Designing a minibinder for a DUF4251 domain-containing protein

The binder covers a surface of beta strands and bordering loops on a DUF4251 domain-containing protein from Parapedobacter pyrenivorans. It has 64 residues and lays three helices against this mix of polar and nonpolar side chains. All structures and outcomes here are computed, and none has been tested in the laboratory.

Target sequence: MTKTMNTMKNLFGLLLLAGGLSCSSNSNRPDDDLPSEAFLLVRGDVSLTATHINAFGASLPGGAGFVASIVGKGESTFPSLNIDIHPFNNETGSHTFTKGSNGHIAINVAANTDGYYTTDEIGAGGTVTITKVYKRGVYSLLAGTFEATLVNPNNDEDIIRISGEFQDTAYPDY

Starting binder: MTFKEAVKEVAKEFGYPEDSYRVIAVANMYYSLLRILEKTGSTEESLEKVKRIARKEWERIPEE

Here is the predicted structure of the unmutated complex.
Amino acid sequence: MTKTMNTMKNLFGLLLLAGGLSCSSNSNRPDDDLPSEAFLLVRGDVSLTATHINAFGASLPGGAGFVASIVGKGESTFPSLNIDIHPFNNETGSHTFTKGSNGHIAINVAANTDGYYTTDEIGAGGTVTITKVYKRGVYSLLAGTFEATLVNPNNDEDIIRISGEFQDTAYPDY
Amino acid sequence: MTFKEAVKEVAKEFGYPEDSYRVIAVANMYYSLLRILEKTGSTEESLEKVKRIARKEWERIPEE
Repeated sequence: MTKTMNTMKNLFGLLLLAGGLSCSSNSNRPDDDLPSEAFLLVRGDVSLTATHINAFGASLPGGAGFVASIVGKGESTFPSLNIDIHPFNNETGSHTFTKGSNGHIAINVAANTDGYYTTDEIGAGGTVTITKVYKRGVYSLLAGTFEATLVNPNNDEDIIRISGEFQDTAYPDY
Repeated sequence: MTFKEAVKEVAKEFGYPEDSYRVIAVANMYYSLLRILEKTGSTEESLEKVKRIARKEWERIPEE
């Protein structure tokens, strides 16, 4: 399921041995159990009702541990939210981020350098609380809430505050 | 590396504009994983896995 699309070939397609095909949606739909109710909301100085939510889990070599990563956006490219939980133990609980934490919360509101805000700065910080971790068919899913004070790395007086939640977000293991 | 530098790398790798949804979404993830490797210590193996994940996410994310 997580290997879904017709390959969009790139210059390194031959070097990428993982291969994948996007198929028609008819009788061989392995996504029958995928929740359609996934949502992600951001409130505060930036508002976002996500219509696209992409998440994954991955074990990083060299003892770096497991990360769960979530990206959400609406119909426009911006705003775009990113939440990284590292390390993640596939359990409910809270994760707090400050400057220097491996995980973070970040949001992009524009393409230029003045449009990026993160918990990985002095004066910033945030918490993600995972409220559910569960399976539905072959999918591992997350739900949680978050709140954050985010700082623009290029201007430490440029600060935004957000909060929000996500639900039924599949995070396939890569 | 900065987020802007990660955006430029992803845009160049896939031949898309830096302000496209697909580039921004993949760059968020790519940059986040690179940040983690900077703090935990990167190896050739870990960098290759991060690039492999970025390519997988590129395939999952619609162009718009």

Each step makes replacements in the binder and is compared with the baseline, the best design so far.

What happens with Asp19 to Glu and Leu37 to Glu? Loop residue Asp19 grazes the target's Thr77 and Ala111, and Leu37 in helix 2 brushes the target's Leu60.

Result: The design is a poorer predicted binder. Glu19 makes a backbone hydrogen bond with the target's Thr77, while Glu37 has no lasting contact. A charge probably suits the neighborhood of a leucine badly.

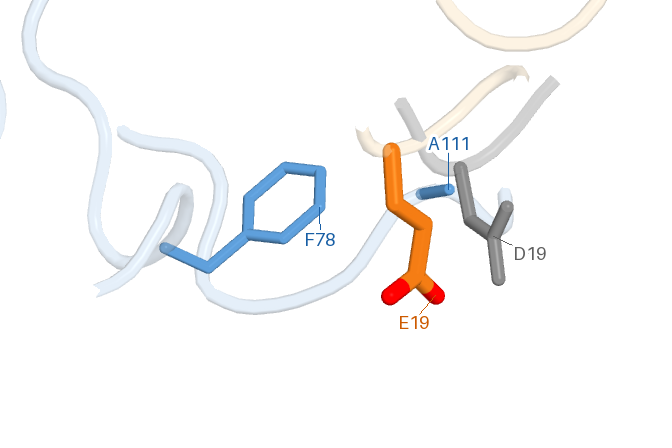
Asp19 to Glu near the target's Phe78 and Ala111, with the old side chain gray, the new one orange and target residues blue. The close-ups each come from a single predicted structure, whose polar contacts are dashed; the text follows the consensus of the predictions, so the two can differ.

How do Leu37 to Phe and Arg60 to Glu fare? Leu37 skims the target's Leu60, while the binder's Arg60, in helix 3, hydrogen-bonds to the target's Tyr174 and Ala55 backbone.

Result: This pair gives a poorer predicted binder. Phe37 meets the target's Leu60, and Glu60 bonds to the target's His52 as the binder moves. Losing the arginine's bonds may outweigh both gains.

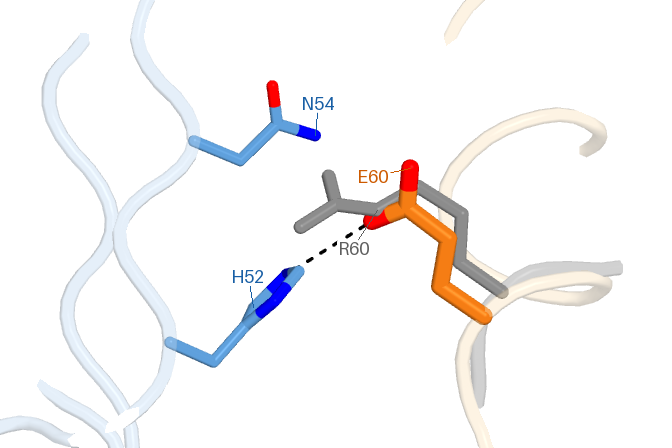
Arg60 to Glu beside the target's His52 and Asn54, with the old binder laid onto the new pose.

What about Arg35 to Asn and Lys56 to Arg? Arg35 in helix 2 hydrogen-bonds to the target's His104 and the backbone of its Ser101 and Asn102, and forms a salt bridge with its Asp120. Lys56 in helix 3 rests against the target's Tyr174.

Result: The variant is a far poorer predicted binder. Arg56 keeps the tyrosine contact, but Asn35 holds nothing and the binder shifts. Short, neutral asparagine likely cannot sustain the arginine's network.

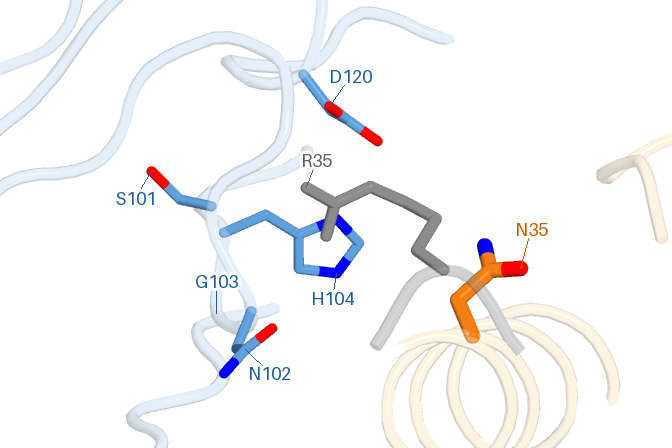
Arg35 to Asn beside the target's Ser101, Asn102, His104 and Asp120.

What follows from Phe3 to Leu and Glu57 to Ile? Phe3 in helix 1 lies against the target's Asn108 and Tyr116, and Glu57 in helix 3 hydrogen-bonds to the target's Tyr174.

Result: A poorer predicted binder emerges. It sits differently, with Leu3 reaching only the target's Tyr116 and Ile57 trading its bond for contact with the target's Phe56. Either loss could be responsible.

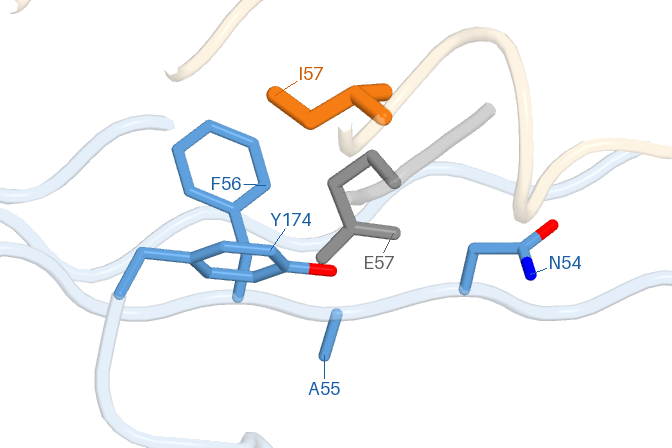
Glu57 to Ile near the target's Asn54, Phe56 and Tyr174.

How does the design respond to Phe3 to Gln, Asp19 to Tyr and Ile24 to Arg? Phe3 contacts the target's Asn108 and Tyr116, Asp19 grazes its Thr77 and Ala111, and Ile24 in helix 2 leans on its Thr77 and Phe78.

Result: It is a much poorer predicted binder. In an altered pose, Gln3 and Tyr19 hardly reach the target, while Arg24 meets the target's Phe78 and Ala111. Making two hydrophobic contact residues polar is a plausible cause.

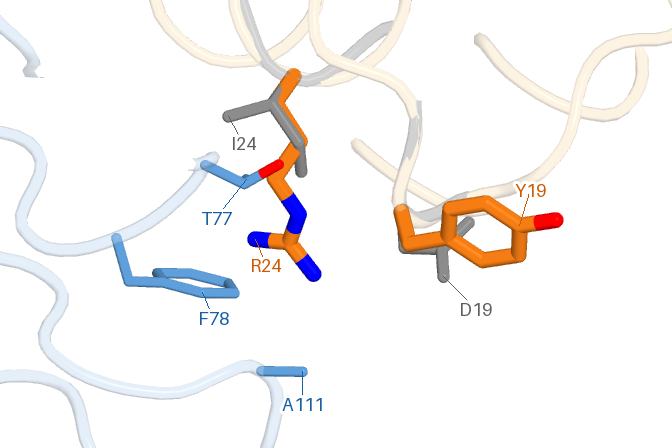
Ile24 to Arg and Asp19 to Tyr near the target's Thr77, Phe78 and Ala111, with the old binder overlaid on the new pose.

What do Tyr21 to Pro and Thr40 to Asn do? Early in helix 2, Tyr21 touches the target's His52, Lys73 and Thr77 and hydrogen-bonds to its Asn54. Farther along, Thr40 meets the target's Ala64.

Result: This design is a better predicted binder, and both replacements enter the baseline. Pro21 settles against the target's Phe78 and Ala111, and Asn40 adds a hydrogen bond to the target's Asn102. The binder repositions, and its Glu57 and Arg60 now bond to the target's Asn54. Proline is often tolerated at a helix's start, and removing the bulky tyrosine may permit a closer fit.

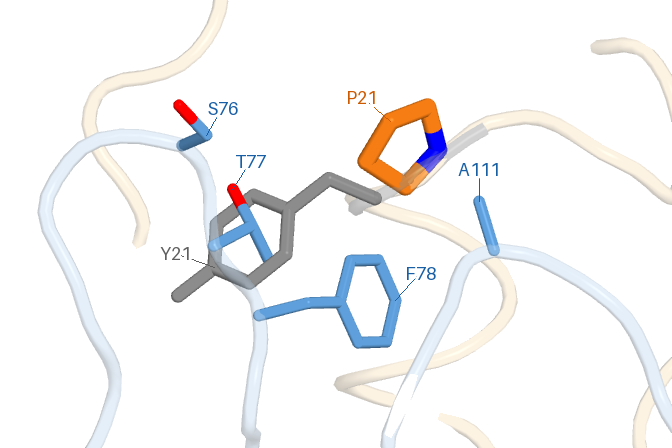
Tyr21 to Pro near the target's Thr77, Phe78 and Ala111, with the old binder laid onto the new pose.

What comes of Asn28 to Leu, Met29 to Ile and Ser32 to Ala, all in helix 2? Asn28 hydrogen-bonds to the target's Asn108 and Ser80 backbone. Met29 touches the target's Phe56 and Val71, and Ser32 bonds to the target's Asn82 and Asp84 beside its His104.

Result: Together they make a better predicted binder and are carried forward. Leu28 fits against the target's Ser80, Asn82 and Tyr116, Ile29 keeps the methionine's partners, and Ala32 stays against the target's His104. Burying polar groups costs them their bonds to water, so nonpolar packing may serve better here, though no single replacement can be credited.

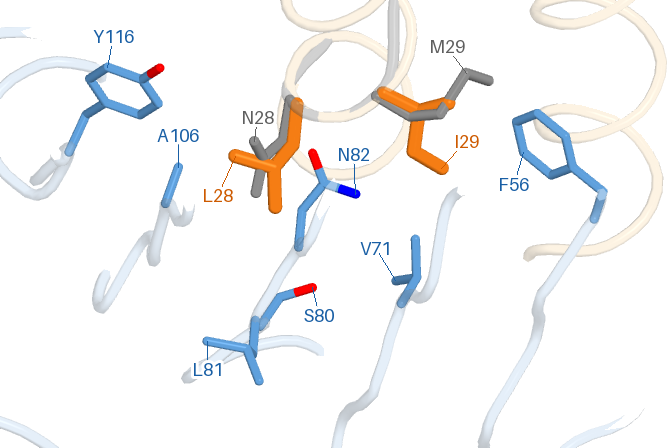
Asn28 to Leu and Met29 to Ile near the target's Phe56, Val71, Ser80, Asn82 and Tyr116, with the old binder overlaid on the new pose.

How about Phe3 to Thr, Glu9 to Thr and Ile24 to Leu? Phe3 now touches the target's Thr113 and Tyr116, and Ile24 the target's Phe78, Ala111 and Asn112. Glu9 in helix 1 has no regular partner on the target.

Result: The outcome is a far poorer predicted binder. Thr3 keeps the same neighbors, Thr9 stays clear, and Leu24 loses the target's Asn112. The binder's Leu28, Tyr31 and Arg35 also shed contacts, suggesting a looser fit along helix 2.

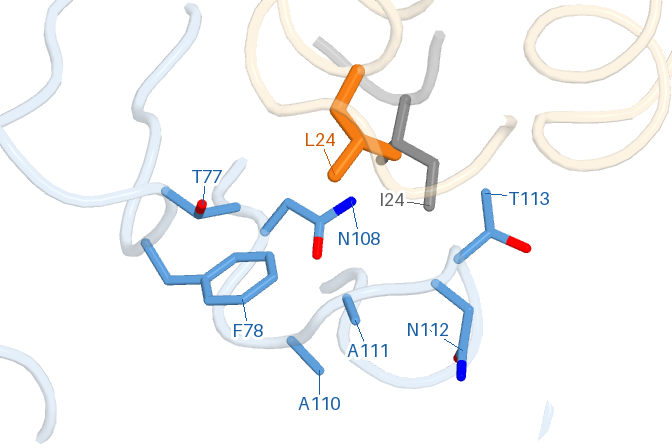
Ile24 to Leu near the target's Phe78, Ala111 and Asn112.

What is the effect of Lys4 to Leu and Asp19 to Phe? Lys4 in helix 1 rests on the target's Thr113, and Asp19 just reaches the target's Ala111.

Result: They yield a much poorer predicted binder. Phe19 presses against the target's Ala111, but Leu4 nearly leaves its Thr113, and the binder's Val7, Ile24 and Leu33 lose contacts. The new ring may push the binder out of position.

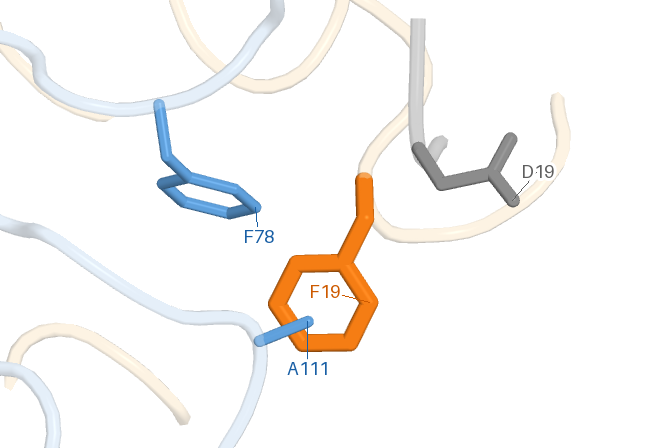
Asp19 to Phe beside the target's Phe78 and Ala111.

Where do Lys4 to His and Arg55 to Ile lead? Lys4 touches the target's Thr113, and Arg55 in helix 3 touches the target's Leu15.

Result: This is a poorer predicted binder. His4 adds a hydrogen bond to the target's Thr113, and Ile55 meets the target's Phe12. These contacts do not explain the decline.

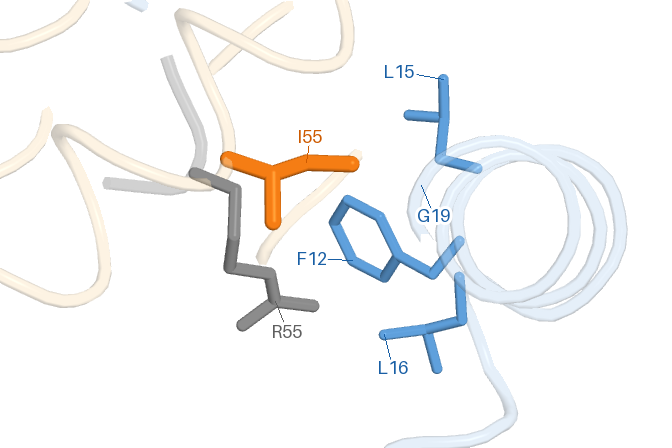
Arg55 to Ile near the target's Phe12 and Leu15.

What happens with Ala32 to Leu, Lys49 to Tyr and Lys51 to His? Ala32 sits against the target's His104. In helix 3, Lys49 bonds to the backbone of the target's Ser59 and Tyr174 and touches its Pro61, while Lys51 contacts its Met8 and Phe12.

Result: A far poorer predicted binder comes out. Leu32 adds contact with the target's Asn82, Tyr49 moves toward its Gly57 and Ala58, and His51 meets its Leu11 and Leu15. The binder's Arg35 loses its bonds to the target's backbone, perhaps crowded by Leu32 one turn away.

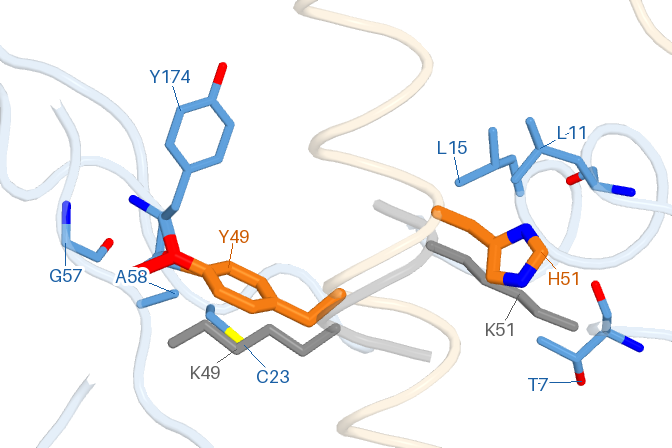
Lys49 to Tyr and Lys51 to His near the target's Leu11, Leu15, Gly57, Ala58 and Tyr174.

How do Phe3 to Gln and Tyr30 to Phe compare with the baseline? Phe3 lies against the target's Thr113 and Tyr116, while Tyr30 in helix 2 makes no consistent target contact.

Result: The design is a much poorer predicted binder. Gln3 retains only the target's Tyr116, and Phe30 stays off the interface. Losing the ring at position 3 is the likelier cause, although Tyr30 could matter to the binder's fold.

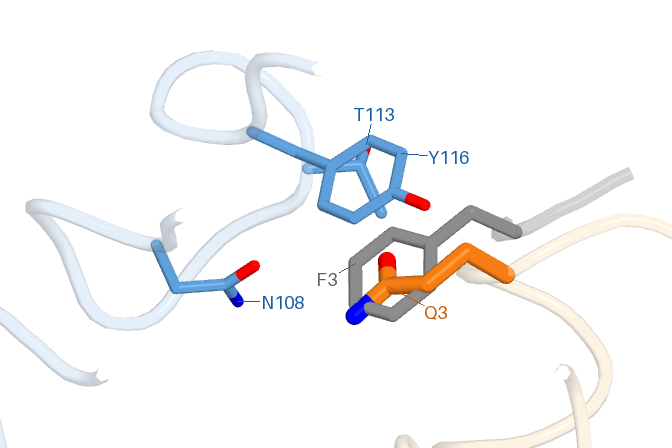
Phe3 to Gln near the target's Asn108, Thr113 and Tyr116.

What about Val7 to Ala and Lys56 to Ile? Val7 in helix 1 touches the target's Thr113, and Lys56 the target's Tyr174.

Result: The variant is about as good a predicted binder as the baseline, which stands. Ala7 only skims the threonine, and Ile56 keeps the tyrosine contact. Either both replacements matter little or their effects cancel.

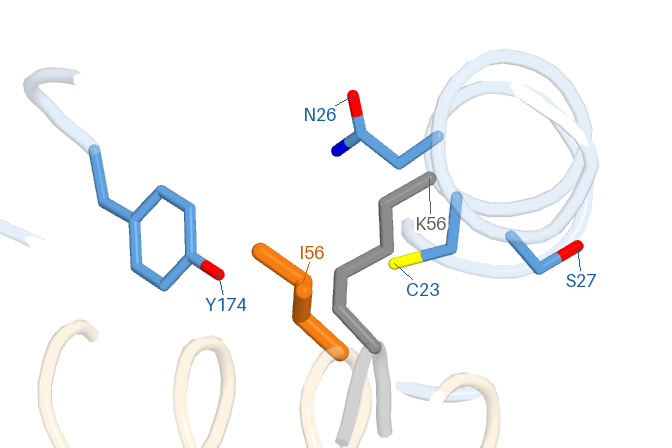
Lys56 to Ile near the target's Asn26, Ser27 and Tyr174.

And if Tyr31 to His accompanies Lys56 to Ile? Tyr31 in helix 2 leans on the target's Tyr116, and Lys56 on the target's Tyr174.

Result: This combination is a better predicted binder and becomes the baseline. His31 hydrogen-bonds to the target's Tyr116, and Ile56 again rests on its Tyr174. Since Ile56 brought no net gain alongside Ala7, the histidine's bond is the likelier source, unless Ala7 masked a benefit.

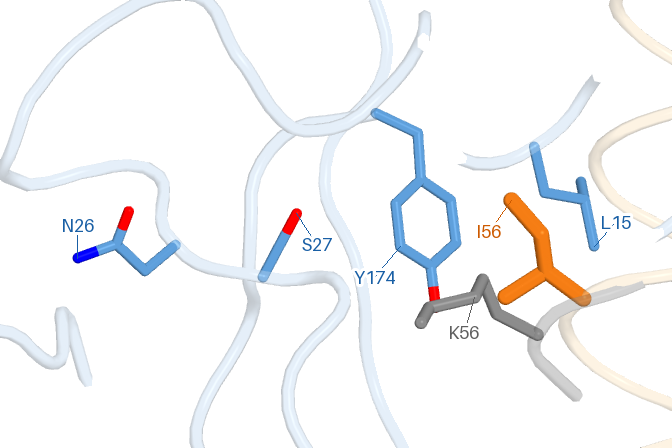
Lys56 to Ile with the target's Leu15, Asn26, Ser27 and Tyr174.

What do Phe3 to His and Leu28 to Ile bring? Phe3 contacts the target's Asn108, Thr113 and Tyr116, and Leu28 the target's Ser80, Asn82, Ala106 and Tyr116.

Result: They give a poorer predicted binder. His3 loses the target's Asn108, and Ile28 its Ser80. A smaller ring and a differently branched chain probably fill this patch less well.

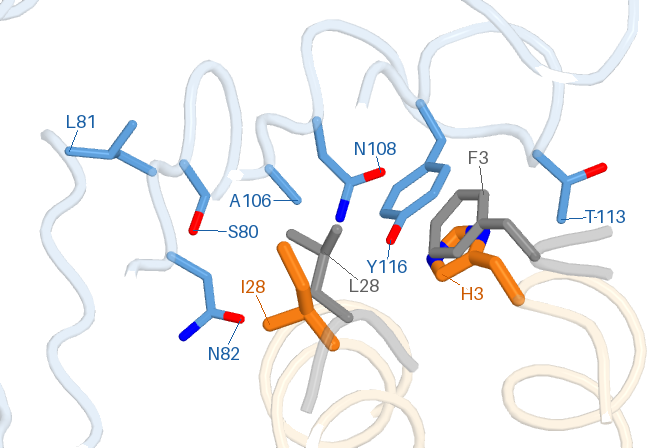
Leu28 to Ile and Phe3 to His near the target's Ser80, Asn82, Asn108 and Tyr116.

How do Phe3 to Val, Val7 to Asp and Leu37 to Met fare? Phe3 spans the target's Asn108, Thr113 and Tyr116, Val7 touches its Thr113, and Leu37 now rests on its Leu60.

Result: The design is a far poorer predicted binder. Val3 reaches only the target's Tyr116, Asp7 and Met37 lose their hold, and the binder shifts. Stripping hydrophobic contacts from two helices likely loosens it.

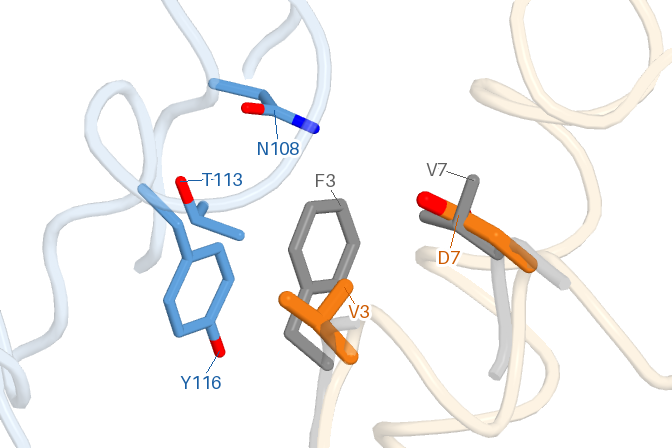
Phe3 to Val and Val7 to Asp near the target's Asn108, Thr113 and Tyr116.

What follows from Ile29 to Tyr, Ala32 to His and Lys49 to Trp? Ile29 touches the target's Phe56 and Val71, and Ala32 its Asp84 and His104. Lys49 bonds to the target's Ser59 and Tyr174 backbone beside its Pro61.

Result: These produce a much poorer predicted binder. Tyr29 keeps the same partners, and Trp49 meets the target's Ala58, Leu60 and Pro61 without the lysine's bonds. His32 bonds to the target's Asp84 and Asn102 backbone, but the binder's Arg35 loses its links to the target's Asn102 and His104. Again, bulk at position 32 seems to displace the arginine.

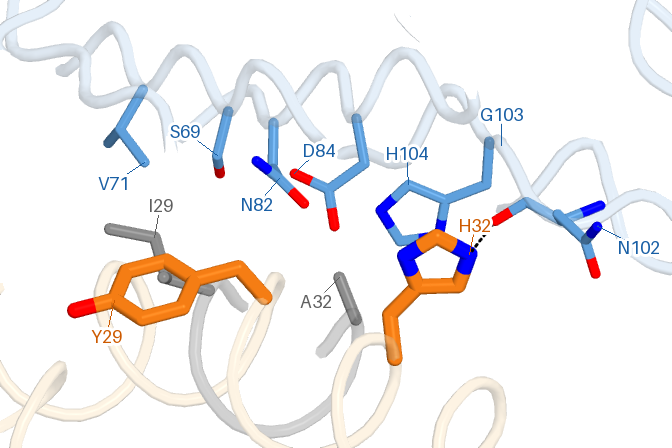
Ala32 to His and Ile29 to Tyr near the target's Val71, Asp84, Asn102 and His104.

What is the effect of Asn40 to Tyr and Glu57 to Tyr? Asn40 touches the target's Ala64 and bonds to its Asn102, while Glu57 touches the target's Phe56 and bonds to its Tyr174.

Result: The pair makes a poorer predicted binder. Tyr40 keeps its bond and adds the target's Gly63 and His86, while Tyr57 turns to the target's Asn54 and Val71. The lost bond to the target's Tyr174 and the binder's change of position may outweigh the added contacts.

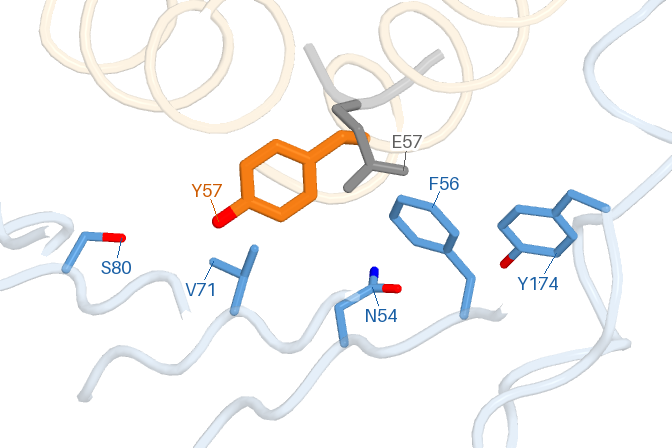
Glu57 to Tyr near the target's Asn54, Phe56, Val71 and Tyr174.

The best design overall carries Tyr21 to Pro, Asn28 to Leu, Met29 to Ile, Tyr31 to His, Ser32 to Ala, Thr40 to Asn and Lys56 to Ile. It is a far better predicted binder than the starting design, and its interface is modelled with confidence.

Final binder: MTFKEAVKEVAKEFGYPEDSPRVIAVALIYHALLRILEKNGSTEESLEKVKRIARIEWERIPEE

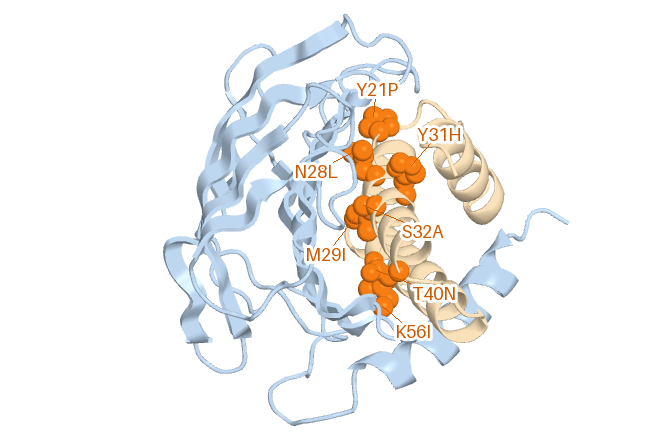
The final complex, with the target pale blue, the binder pale orange and side chains that differ from the start as orange spheres.

What does this target want from a binder? Because replacements came in groups, each preference is an inference. The predictions favor a nonpolar center on helix 2: Leu28 against the target's Asn82 and Tyr116, Ile29 and Leu33 against its Phe56, and a small Ala32 beside its His104. At the flanks they favor Phe3 near the target's Tyr116, Pro21 and Ile24 at its Phe78, and Leu37 at its Leu60.

Around that center they favor specific polar links: long, positive Arg35 to the target's Ser101, Asn102, His104 and Asp120, His31 to its Tyr116, and Asn40 to its Asn102. On helix 3, Lys49, Glu57 and Arg60 bond around the target's Tyr174, while position 56 accepts lysine or isoleucine. The predictions argue against giving up Phe3, enlarging positions 19 or 32, shortening Arg35, and trading the hydrogen bonds of helix 3 for bulky side chains.